Substitutions in a minibinder against an fbxl-1-like protein

The target was the F-box/LRR-repeat protein fbxl-1-like from Aphidius gifuensis.

Target sequence: MSEKRICVERDQQTSDNGDKDEKKIVSNLLDCDSLAKIFMLLSIPERIDTEKVCTKWKEACELAWYDIKKYKCEPSIGRSYDNRLLTQPYLEKILMRCEYLNISCNITPELANAIVKYCKNLKHLCITNSYHQVTNETALKKLTKLENLESLVLLYSIELSEESIIAISNNCKKLKRLEIPGCVIVPSIPGDSLLSPSVLDELSELQHLEHLDLRAAKNLEDSTIIAIANNCTNLKSLVISGCIAITEKALFALTKLESLQKLDVSVLDISDSFIIKLKGLKELCCVGCEKLTDTGIIQFIKNNPDLEEISVWDVDNITIESVIAADRVTKNRTNEINNITC

Starting binder sequence: MRIPIPLGKEDKQGNLKIIFQLDDFLFFLTVPAELVSEEEIPDFLEQAVRLLFEGEYQDEVFNLREGDLILDIEVPLGDRKIPVRVRVKRKHHR

Modelled complex:
């Protein structure tokens, strides 16, 4: 909820006679609500600089911050690791007002502490680590104290501890979206053995999940797929492409997910027998699934009348016959298939 | 520069196939598996993406509108240059 403020108690006794006379004149002619609307057009660093001009402008910036509860705090393209956006004064202003925070830097325990301490309204957190950087496990474990998160996205989190996965599963019970693509689960103590090869099974305790992306996760096994199918009954989107340890036998459990609309099983060793059992899908991505044939694709399309997209790129057994058949089926539907890629 | 998370597998001919998406582009890289170890894949991808998005092949990739673009490139990796077949497709979902 936004609240208007009246700029009635400004003390203008502090004189600034030099190069700022034109700026002072402009600020005196506009009320705080009008200034706030102008300041909402500025980037976050520009707003911070604007707050330094005078007391009236600082108050107008405060009004601008209250009108919008959703900010993306990320560097411009090509400047993804500019830590100036994370200076303590700047961070506090973002964290107090944000429900949505996207950070493109290596997270530290100090930053994680600040996020947990100040971001009382945070529902969505996206962290993009530098490529090749090992995730700071102490910081990540602190972030799991954000028990009200509905979305957690950890990009380029190459190595994650078992304890971090367990902490997410135990503490972030309200998650609807979890994305940790490319992860490898490692012991928290260097030199120790993993406590469990199936630690990703713990993610099935997140019963409210609607979207799960475990693309290229190296520790994803059949037991995890079965656990997700049994417990994550609200799941709408599952991305498990590149998780080559998963067998087709375990994938049949996914047919129990009645809300499932998007499935990405690219480069998995699946056959027509699996995909013809899928129902209710709007999107199937099975790029590089070498056993699939035109027959299976055609039957899958027939079984999924709401299908909007199918991707079967780099599959030798798929020919133009699948494209032709998909076109014929689309002509008999109210919903079009928007993309068929062979 | 942001490097996508790749999908990889070895085919029956002993080639490593690497698939990734960056922006609206889908890339299929094919390289003899013996030339790039699993540990080298991150550096290999960084160099490949640099050539395709910031370097010599940038204009060809960004000017792609329909169909496949097929490139034979050499990706620098340490002292070596790795021959790579690249297939690029632009997604058209709008």
């Amino acid at each position: 909820m936004s609240e208007k403020r009246i700029c009635v108690e400004r003390d203008q006794q502090t004189s600034d006679n030099g190069d700022k006379d034109e700026k002072k004149i402009v600020s005196n002619l506009l009320d705080c609500d009008s200034l706030a609307k102008i300041f909402m057009l500025l980037s976050i660093p520009e707003r911070i600089d604007t707050e330094k001009v005078c007391t009236k402008w600082k108050e107008a910036c405060e009004l601008a911050w209250y009108d919008i509860k959703k900010y993306k705090c990320e560097p411009s393209i090509g400047r993804s690791y500019d830590n100036r956006l994370l200076t303590q004064p700047y961070l506090e202003k973002i964290l107090m007002r944000c429900e949505y925070l996207n950070i493109s830097c290596n997270i530290t325990p100090e930053l994680a502490n600040a996020i947990v301490k100040y971001c009382k309204n945070l529902k969505h957190l996206c962290i993009t680590n530098s490529y090749h950087q090992v995730t700071n496990e102490t910081a990540l474990k602190k972030l799991t104290k954000l028990e009200n998160l509905e979305s957690l996205v950890l990009l380029y989190s190459i190595e994650l501890s078992e304890e971090s996965i367990i902490a997410i599963s135990n503490n972030c019970k309200k998650l609807k979206r979890l994305e940790i693509p490319g992860c490898v689960i490692v012991p928290s103590i260097p030199g120790d053995s993993l406590l469990s090869p199936s630690v990703l099974d713990e993610l099935s305790e997140l019963q409210h999940l609607e979207h799960l992306d475990l693309r290229a996760a190296k520790n994803l096994e059949d037991s995890t797929i079965i656990a997700i199918a049994n417990n994550c009954t609200n799941l709408k989107s599952l991305v498990i492409s590149g998780c080559i340890a998963i067998t087709e036998k375990a994938l049949f459990a996914l047919t129990k997910l009645e809300s499932l609309q998007k499935l990405d099983v690219s480069v998995l060793d699946i056959s027509d027998s699996f995909i013809i059992k899928l129902k209710g899908l709007k999107e199937l991505c099975c790029v590089g699934c070498e056993k699939l044939t035109d027959t299976g694709i055609i039957q899958f399309i027939k079984n999924n009348p709401d299908l909007e997209e199918i991707s079967v790129w780099d599959v030798d057994n798929i020919t133009i016959e699948s494209v032709i058949a998909a076109d014929r089926v689309t002509k008999n539907r109210t919903n079009e298939i928007n993309n068929i890629t062979c | 520069m942001r490097i996508p998370i790749p999908l990889g597998k070895e085919d029956k001919q002993g080639n490593l196939k690497i698939i990734f998406q960056l922006d609206d582009f889908l890339f299929f890289l094919t390289v003899p598996a013996e030339l790039v170890s699993e540990e080298e894949i991150p550096d290999f991808l960084e160099q490949a993406v640099r050539l395709l998005f910031e370097g010599e092949y940038q204009d060809e990739v960004f000017n792609l509108r329909e169909g496949d673009l097929i490139l034979d490139i050499e990706v620098p990796l340490g002292d070596r240059k790795i021959p790579v077949r690249v297939r690029v497709k632009r997604k058209h979902h709008r």

All structures and effects described here were predicted by computation, and none was confirmed by experiment.

The first candidate combined Phe27Gly in the binder's third strand with Arg87Lys in its fifth. Phe27 had made no consistent target contact, and Arg87 had only grazed the target's Asp314 and Cys342. The binder with both substitutions was predicted to outbind the starting design and became the running best. Gly27 brushed the target's Trp313, while Lys87 lay against that ring and formed a salt bridge with neighboring Asp314. Since the substitutions came together, neither could be credited alone.

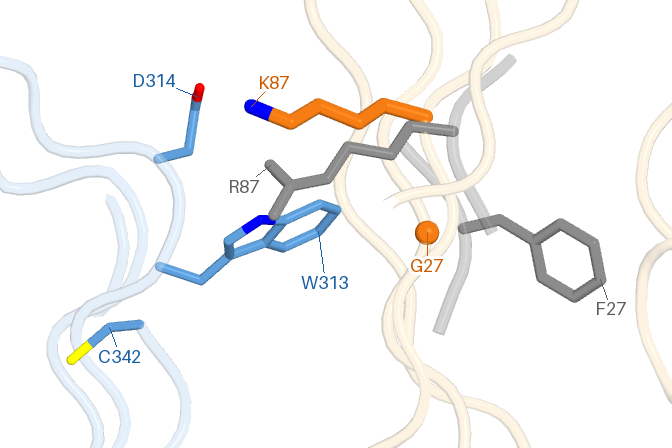
Arg87Lys and Phe27Gly, with old side chains in gray, new ones in orange, and the target's Trp313, Asp314 and Cys342 in blue. Here and below, any dashes link polar atoms that lie close in one sampled model; the text follows the consensus of the predictions, so the two can differ.

His92Arg replaced a binder loop histidine that had lightly touched the target from Asn338 to Thr341. Against the running best, it likely tied on predicted binding and was set aside. The arginine found no lasting partner, suggesting that this position contributed little.

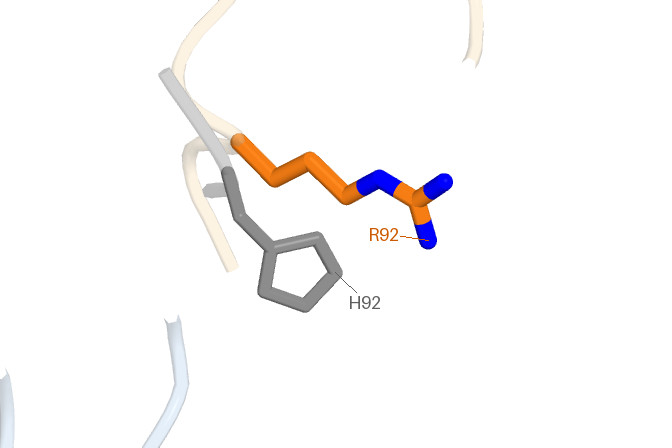
His92Arg, with the old binder laid onto the new pose and no target residue close enough to draw.

Lys87Val removed the lysine that had rested on the target's Trp313 and paired with Asp314. The computed result was no net effect on binding, and lysine stayed. Valine kept the tryptophan contact without the salt bridge, and the binder's Leu7 gained contact with the target's Val267. The charge at position 87 therefore seemed dispensable.

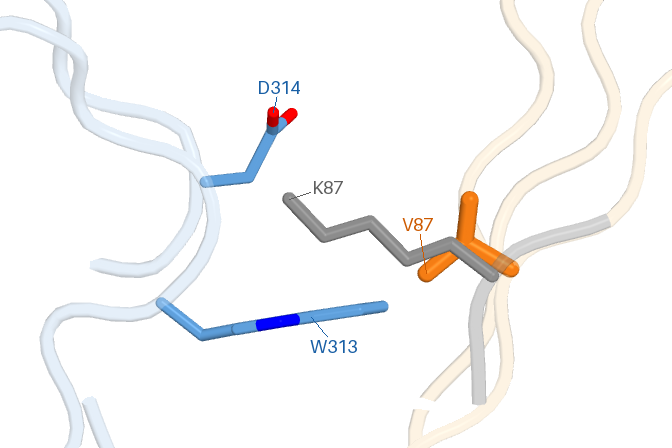
Lys87Val beside the target's Trp313 and Asp314.

Lys9Tyr altered the binder's first strand, where lysine had lain against the target's Val267 and formed a salt bridge with Glu290. The substitution was predicted to be detrimental to binding and was dropped. The candidate could not be placed reliably on the target, so its contacts were unknown. Loss of the charge pair was a plausible cause.

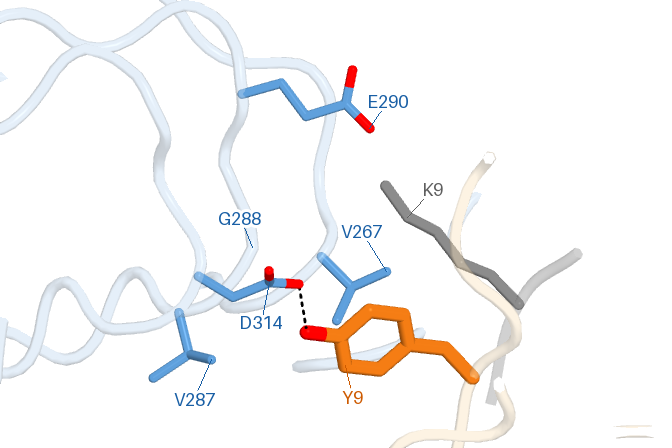
Lys9Tyr with the target's Val267, Val287, Gly288, Glu290 and Asp314.

Leu26Ile reshaped a third-strand side chain that had touched the target's Trp313 and Thr341. The variant was expected to keep the affinity of the running best and was not adopted. Isoleucine still met Trp313 and reached the target's Val287 instead of Thr341, apparently an even trade between similar hydrophobic residues.

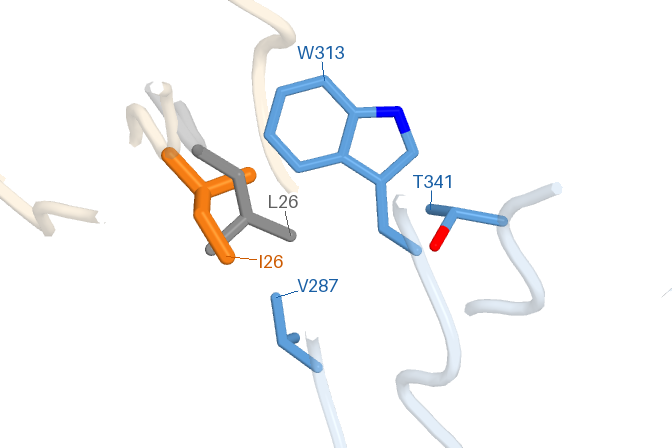
Leu26Ile with the target's Val287, Trp313 and Thr341.

Glu38Tyr, in the binder's first helix, replaced the salt-bridge partner of the target's Lys218. The binder with this substitution underperformed the running best in the prediction and was discarded. Its modelled placement was too uncertain to show new contacts, but a neutral aromatic ring probably could not replace the attraction between carboxylate and lysine.

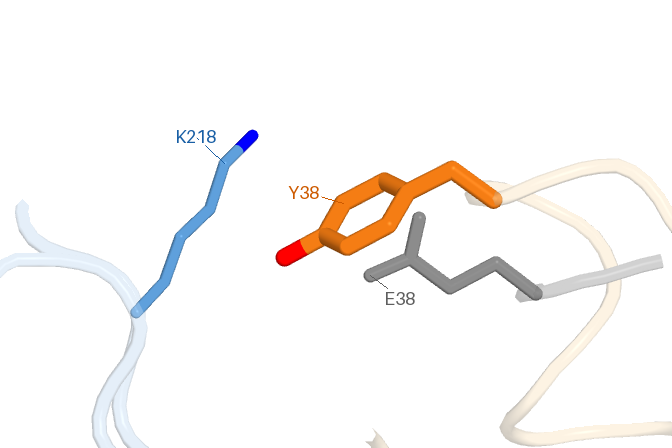
Glu38Tyr with the target's Lys218.

Ile19Tyr changed a second-strand residue that had nestled against the target's Val267 and Val287. Against the running best, it won on predicted binding by a large margin and was carried forward. Tyrosine kept both valine contacts, extended to the target's Gly288 and Asp314, and hydrogen-bonded to the aspartate. The ring likely suited the hydrophobic patch while delivering a hydroxyl to its polar edge. Elsewhere, the binder's Leu7, Asp43 and His93 gained contacts with the target's Val267, His132 and Asn339, respectively.

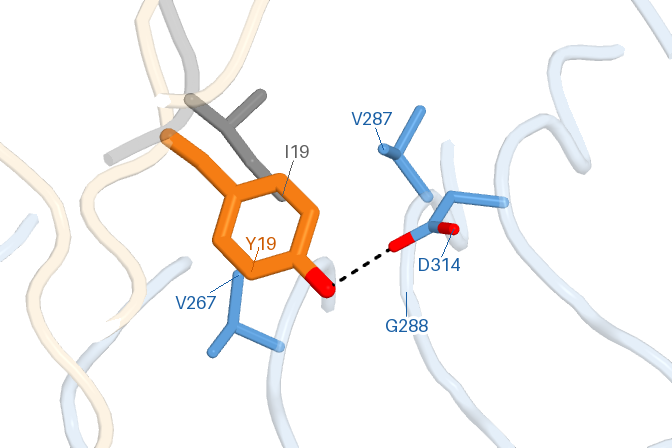
Ile19Tyr with the target's Val267, Val287, Gly288 and Asp314.

The next candidate paired Gly27Tyr with Glu38Met. The glycine had skimmed the target's Trp313, and the glutamate had paired with its Lys218. What followed for modelled binding was severe impairment, and both substitutions were dropped. Tyr27 and Met38 made only glancing contact with those same partners, and the salt bridge was gone. The binder also lost links from Arg2, Lys17 and Pro42 to the target's Leu155, Asp314 and Tyr131, respectively. Losing the negative charge would explain both this result and Glu38Tyr, although bulk at position 27 may have shared the blame.

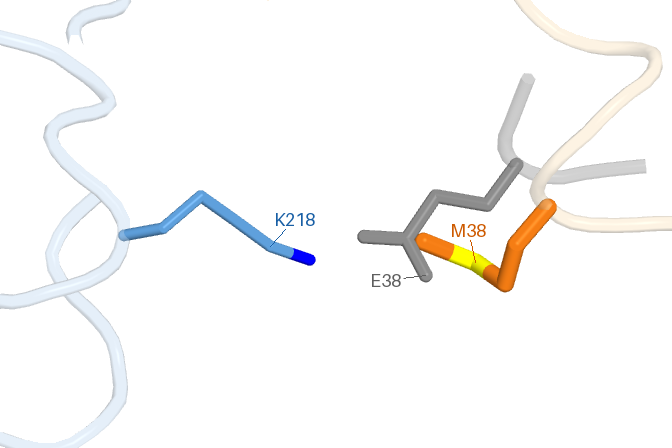
Glu38Met with the target's Lys218.

Gly27Ala added only a methyl group where glycine had grazed the target's Trp313. It was predicted to be neutral for binding, so glycine remained. Alanine touched the ring just as lightly, suggesting that a small side chain fitted and that glycine's flexibility was not required.

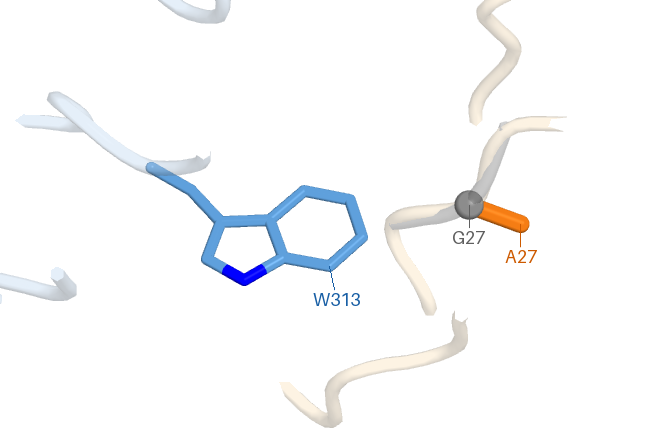
Gly27Ala beside the target's Trp313.

Lys89Phe replaced a fifth-strand lysine that had contacted the target's Trp313, Thr341 and Cys342 and hydrogen-bonded to the cysteine's backbone. The variant was expected to retain the affinity of the running best and was set aside. Phenylalanine kept only the Trp313 and Thr341 contacts, so the hydrogen bond was either minor or offset by aromatic packing.

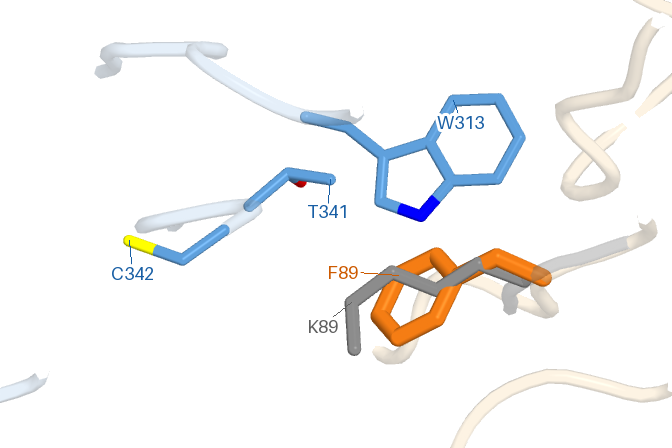
Lys89Phe with the target's Trp313, Thr341 and Cys342.

Lys91Glu reversed the charge of a binder loop residue that had formed a salt bridge with the target's Glu309. This candidate matched the running best in predicted binding and was not kept. Glutamate merely brushed the target's Asn339 and Thr341. The loop may have let it avoid repulsion, and the original pair seemed to add little.

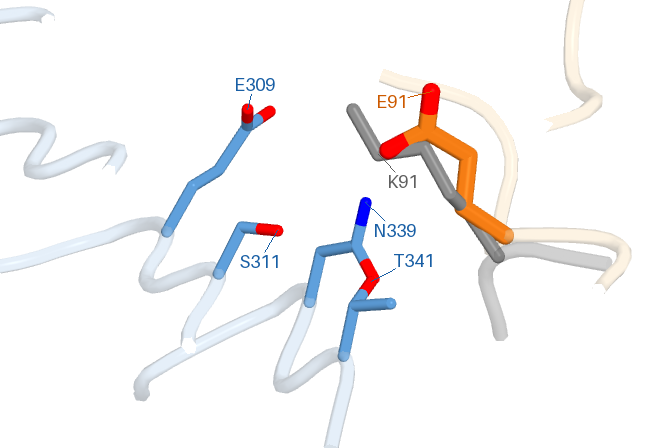
Lys91Glu with the target's Glu309, Ser311, Asn339 and Thr341.

Phe28Arg put a positive charge in the third strand, where phenylalanine had leaned on the target's Trp313 and Asp314. Against the running best, it likely won on computed binding, and it took over as the running best. Arginine kept both contacts and added a salt bridge to Asp314, probably because its flat, charged end suited an aromatic ring beside an acid. The binder's Lys87 also regained its bridge to that aspartate while Lys17 lost its own, and the binder's Ile5 and Asp68 lost packing against the target's Pro181 and Trp313, respectively.

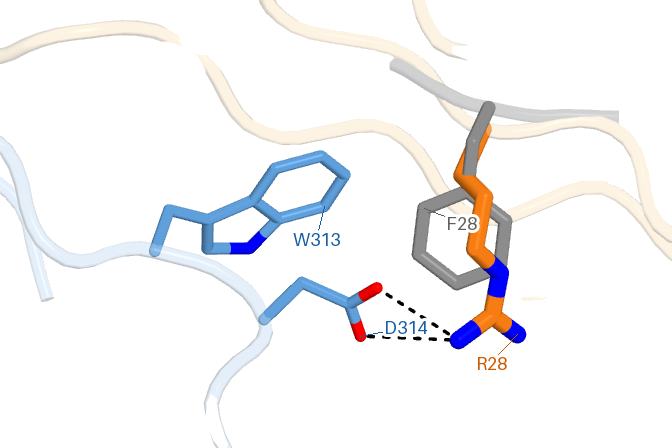
Phe28Arg beside the target's Trp313 and Asp314.

His93Arg, near the binder's C-terminus, replaced a histidine that had touched and hydrogen-bonded to the target's Asn339. No net effect on predicted binding followed, and histidine stayed. Arginine only skimmed the target's Asn338 and Asn339. New contacts from the binder's Tyr19 and Asp68 to the target's Trp313 may have compensated, or the hydrogen bond mattered little.

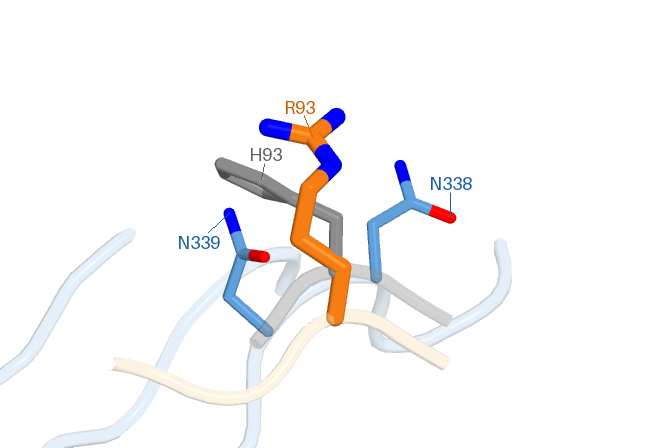
His93Arg with the target's Asn338 and Asn339.

Pro6Lys changed the loop before the binder's first strand, where proline had made slight contact with the target's Tyr131 and Ala216. It was predicted to be strongly detrimental to binding and was rejected. Lysine still grazed Ala216, so its own contacts did not explain the loss. Proline's rigidity may have positioned other residues, since the binder's Arg2, Leu7 and Glu46 lost contact with the target's Leu155, Val267 and Tyr131, respectively.

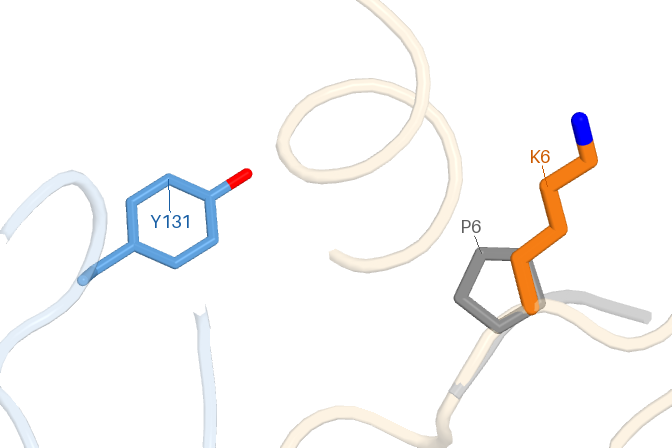
Pro6Lys with the target's Tyr131.

Lys89Gln neutralized the lysine lying against the target's Trp313, Thr341 and Cys342. The variant was expected to hold the affinity of the running best and was not adopted. Glutamine kept only Trp313, and the binder's Arg94 lost a backbone hydrogen bond to the target's Asn338, while a few packing contacts formed elsewhere. As with phenylalanine, the charge appeared unnecessary.

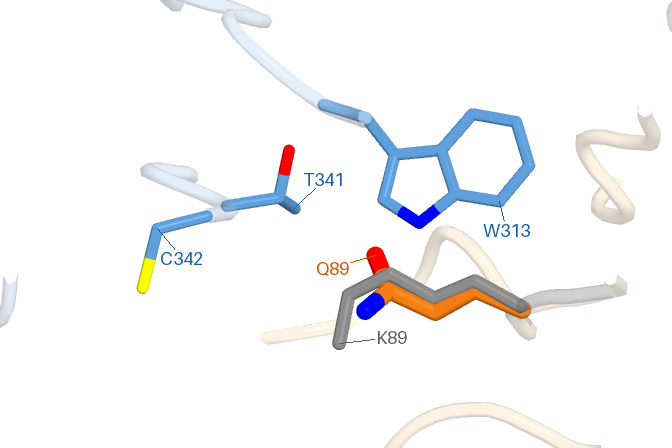
Lys89Gln with the target's Trp313, Thr341 and Cys342.

Ile5Asn placed a polar residue in the binder's N-terminal loop, where isoleucine had rested on the target's Tyr156 and Arg215. This candidate matched the running best in modelled binding, and isoleucine stayed. Asparagine met the target's Pro181 instead, suggesting that a hydrophobic side chain was optional here.

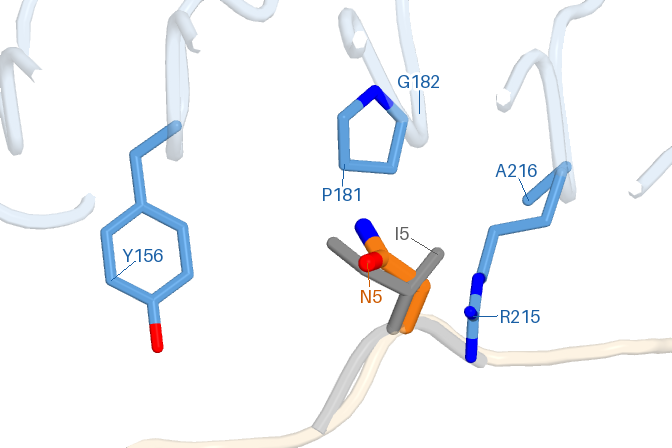
Ile5Asn with the target's Tyr156, Pro181, Gly182, Arg215 and Ala216.

Lys89Arg preserved the charge of the lysine that had touched the target's Trp313, Thr341 and Cys342. Against the running best, it likely tied on predicted binding and was left out. Arginine contacted only Trp313, and the binder's Arg94 lost its salt bridge to the target's Asp327. Every residue tried at position 89 reached the tryptophan, which may explain their equivalence.

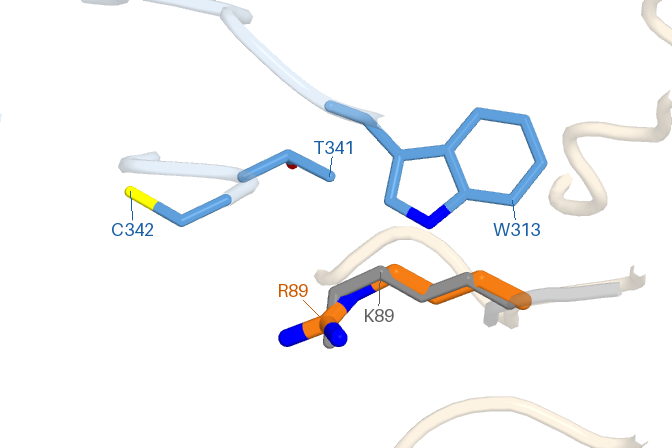
Lys89Arg with the target's Trp313, Thr341 and Cys342.

The best design overall carried Ile19Tyr, Phe27Gly, Phe28Arg and Arg87Lys. It was predicted to bind far better than the starting design, with a confidently modelled interface.

Final binder sequence: MRIPIPLGKEDKQGNLKIYFQLDDFLGRLTVPAELVSEEEIPDFLEQAVRLLFEGEYQDEVFNLREGDLILDIEVPLGDRKIPVRVKVKRKHHR

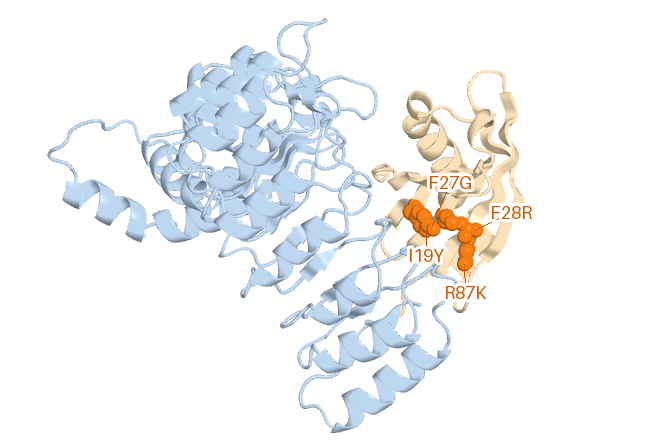
The whole final complex, with the target in pale blue, the binder in pale orange, and side chains that differ from the start as orange spheres.

The predictions favored a binder that covered the target's Val267, Val287 and Trp313 while offering polar partners to Asp314. On the binder, that meant tyrosine at position 19 for packing and a hydrogen bond, and arginine at 28 for packing and a salt bridge. They also favored keeping the binder's Lys9 opposite the target's Glu290, the binder's Glu38 opposite the target's Lys218, and proline at binder position 6. Glycine or alanine served at 27, and lysine or valine at 87, while binder positions 5, 26, 89 and 91 to 93 tolerated the substitutions tried without gaining from them. The changes to avoid, by these predictions, were removing the charge at 9 or 38, replacing Pro6 with lysine and, less certainly, adding a bulky ring at 27.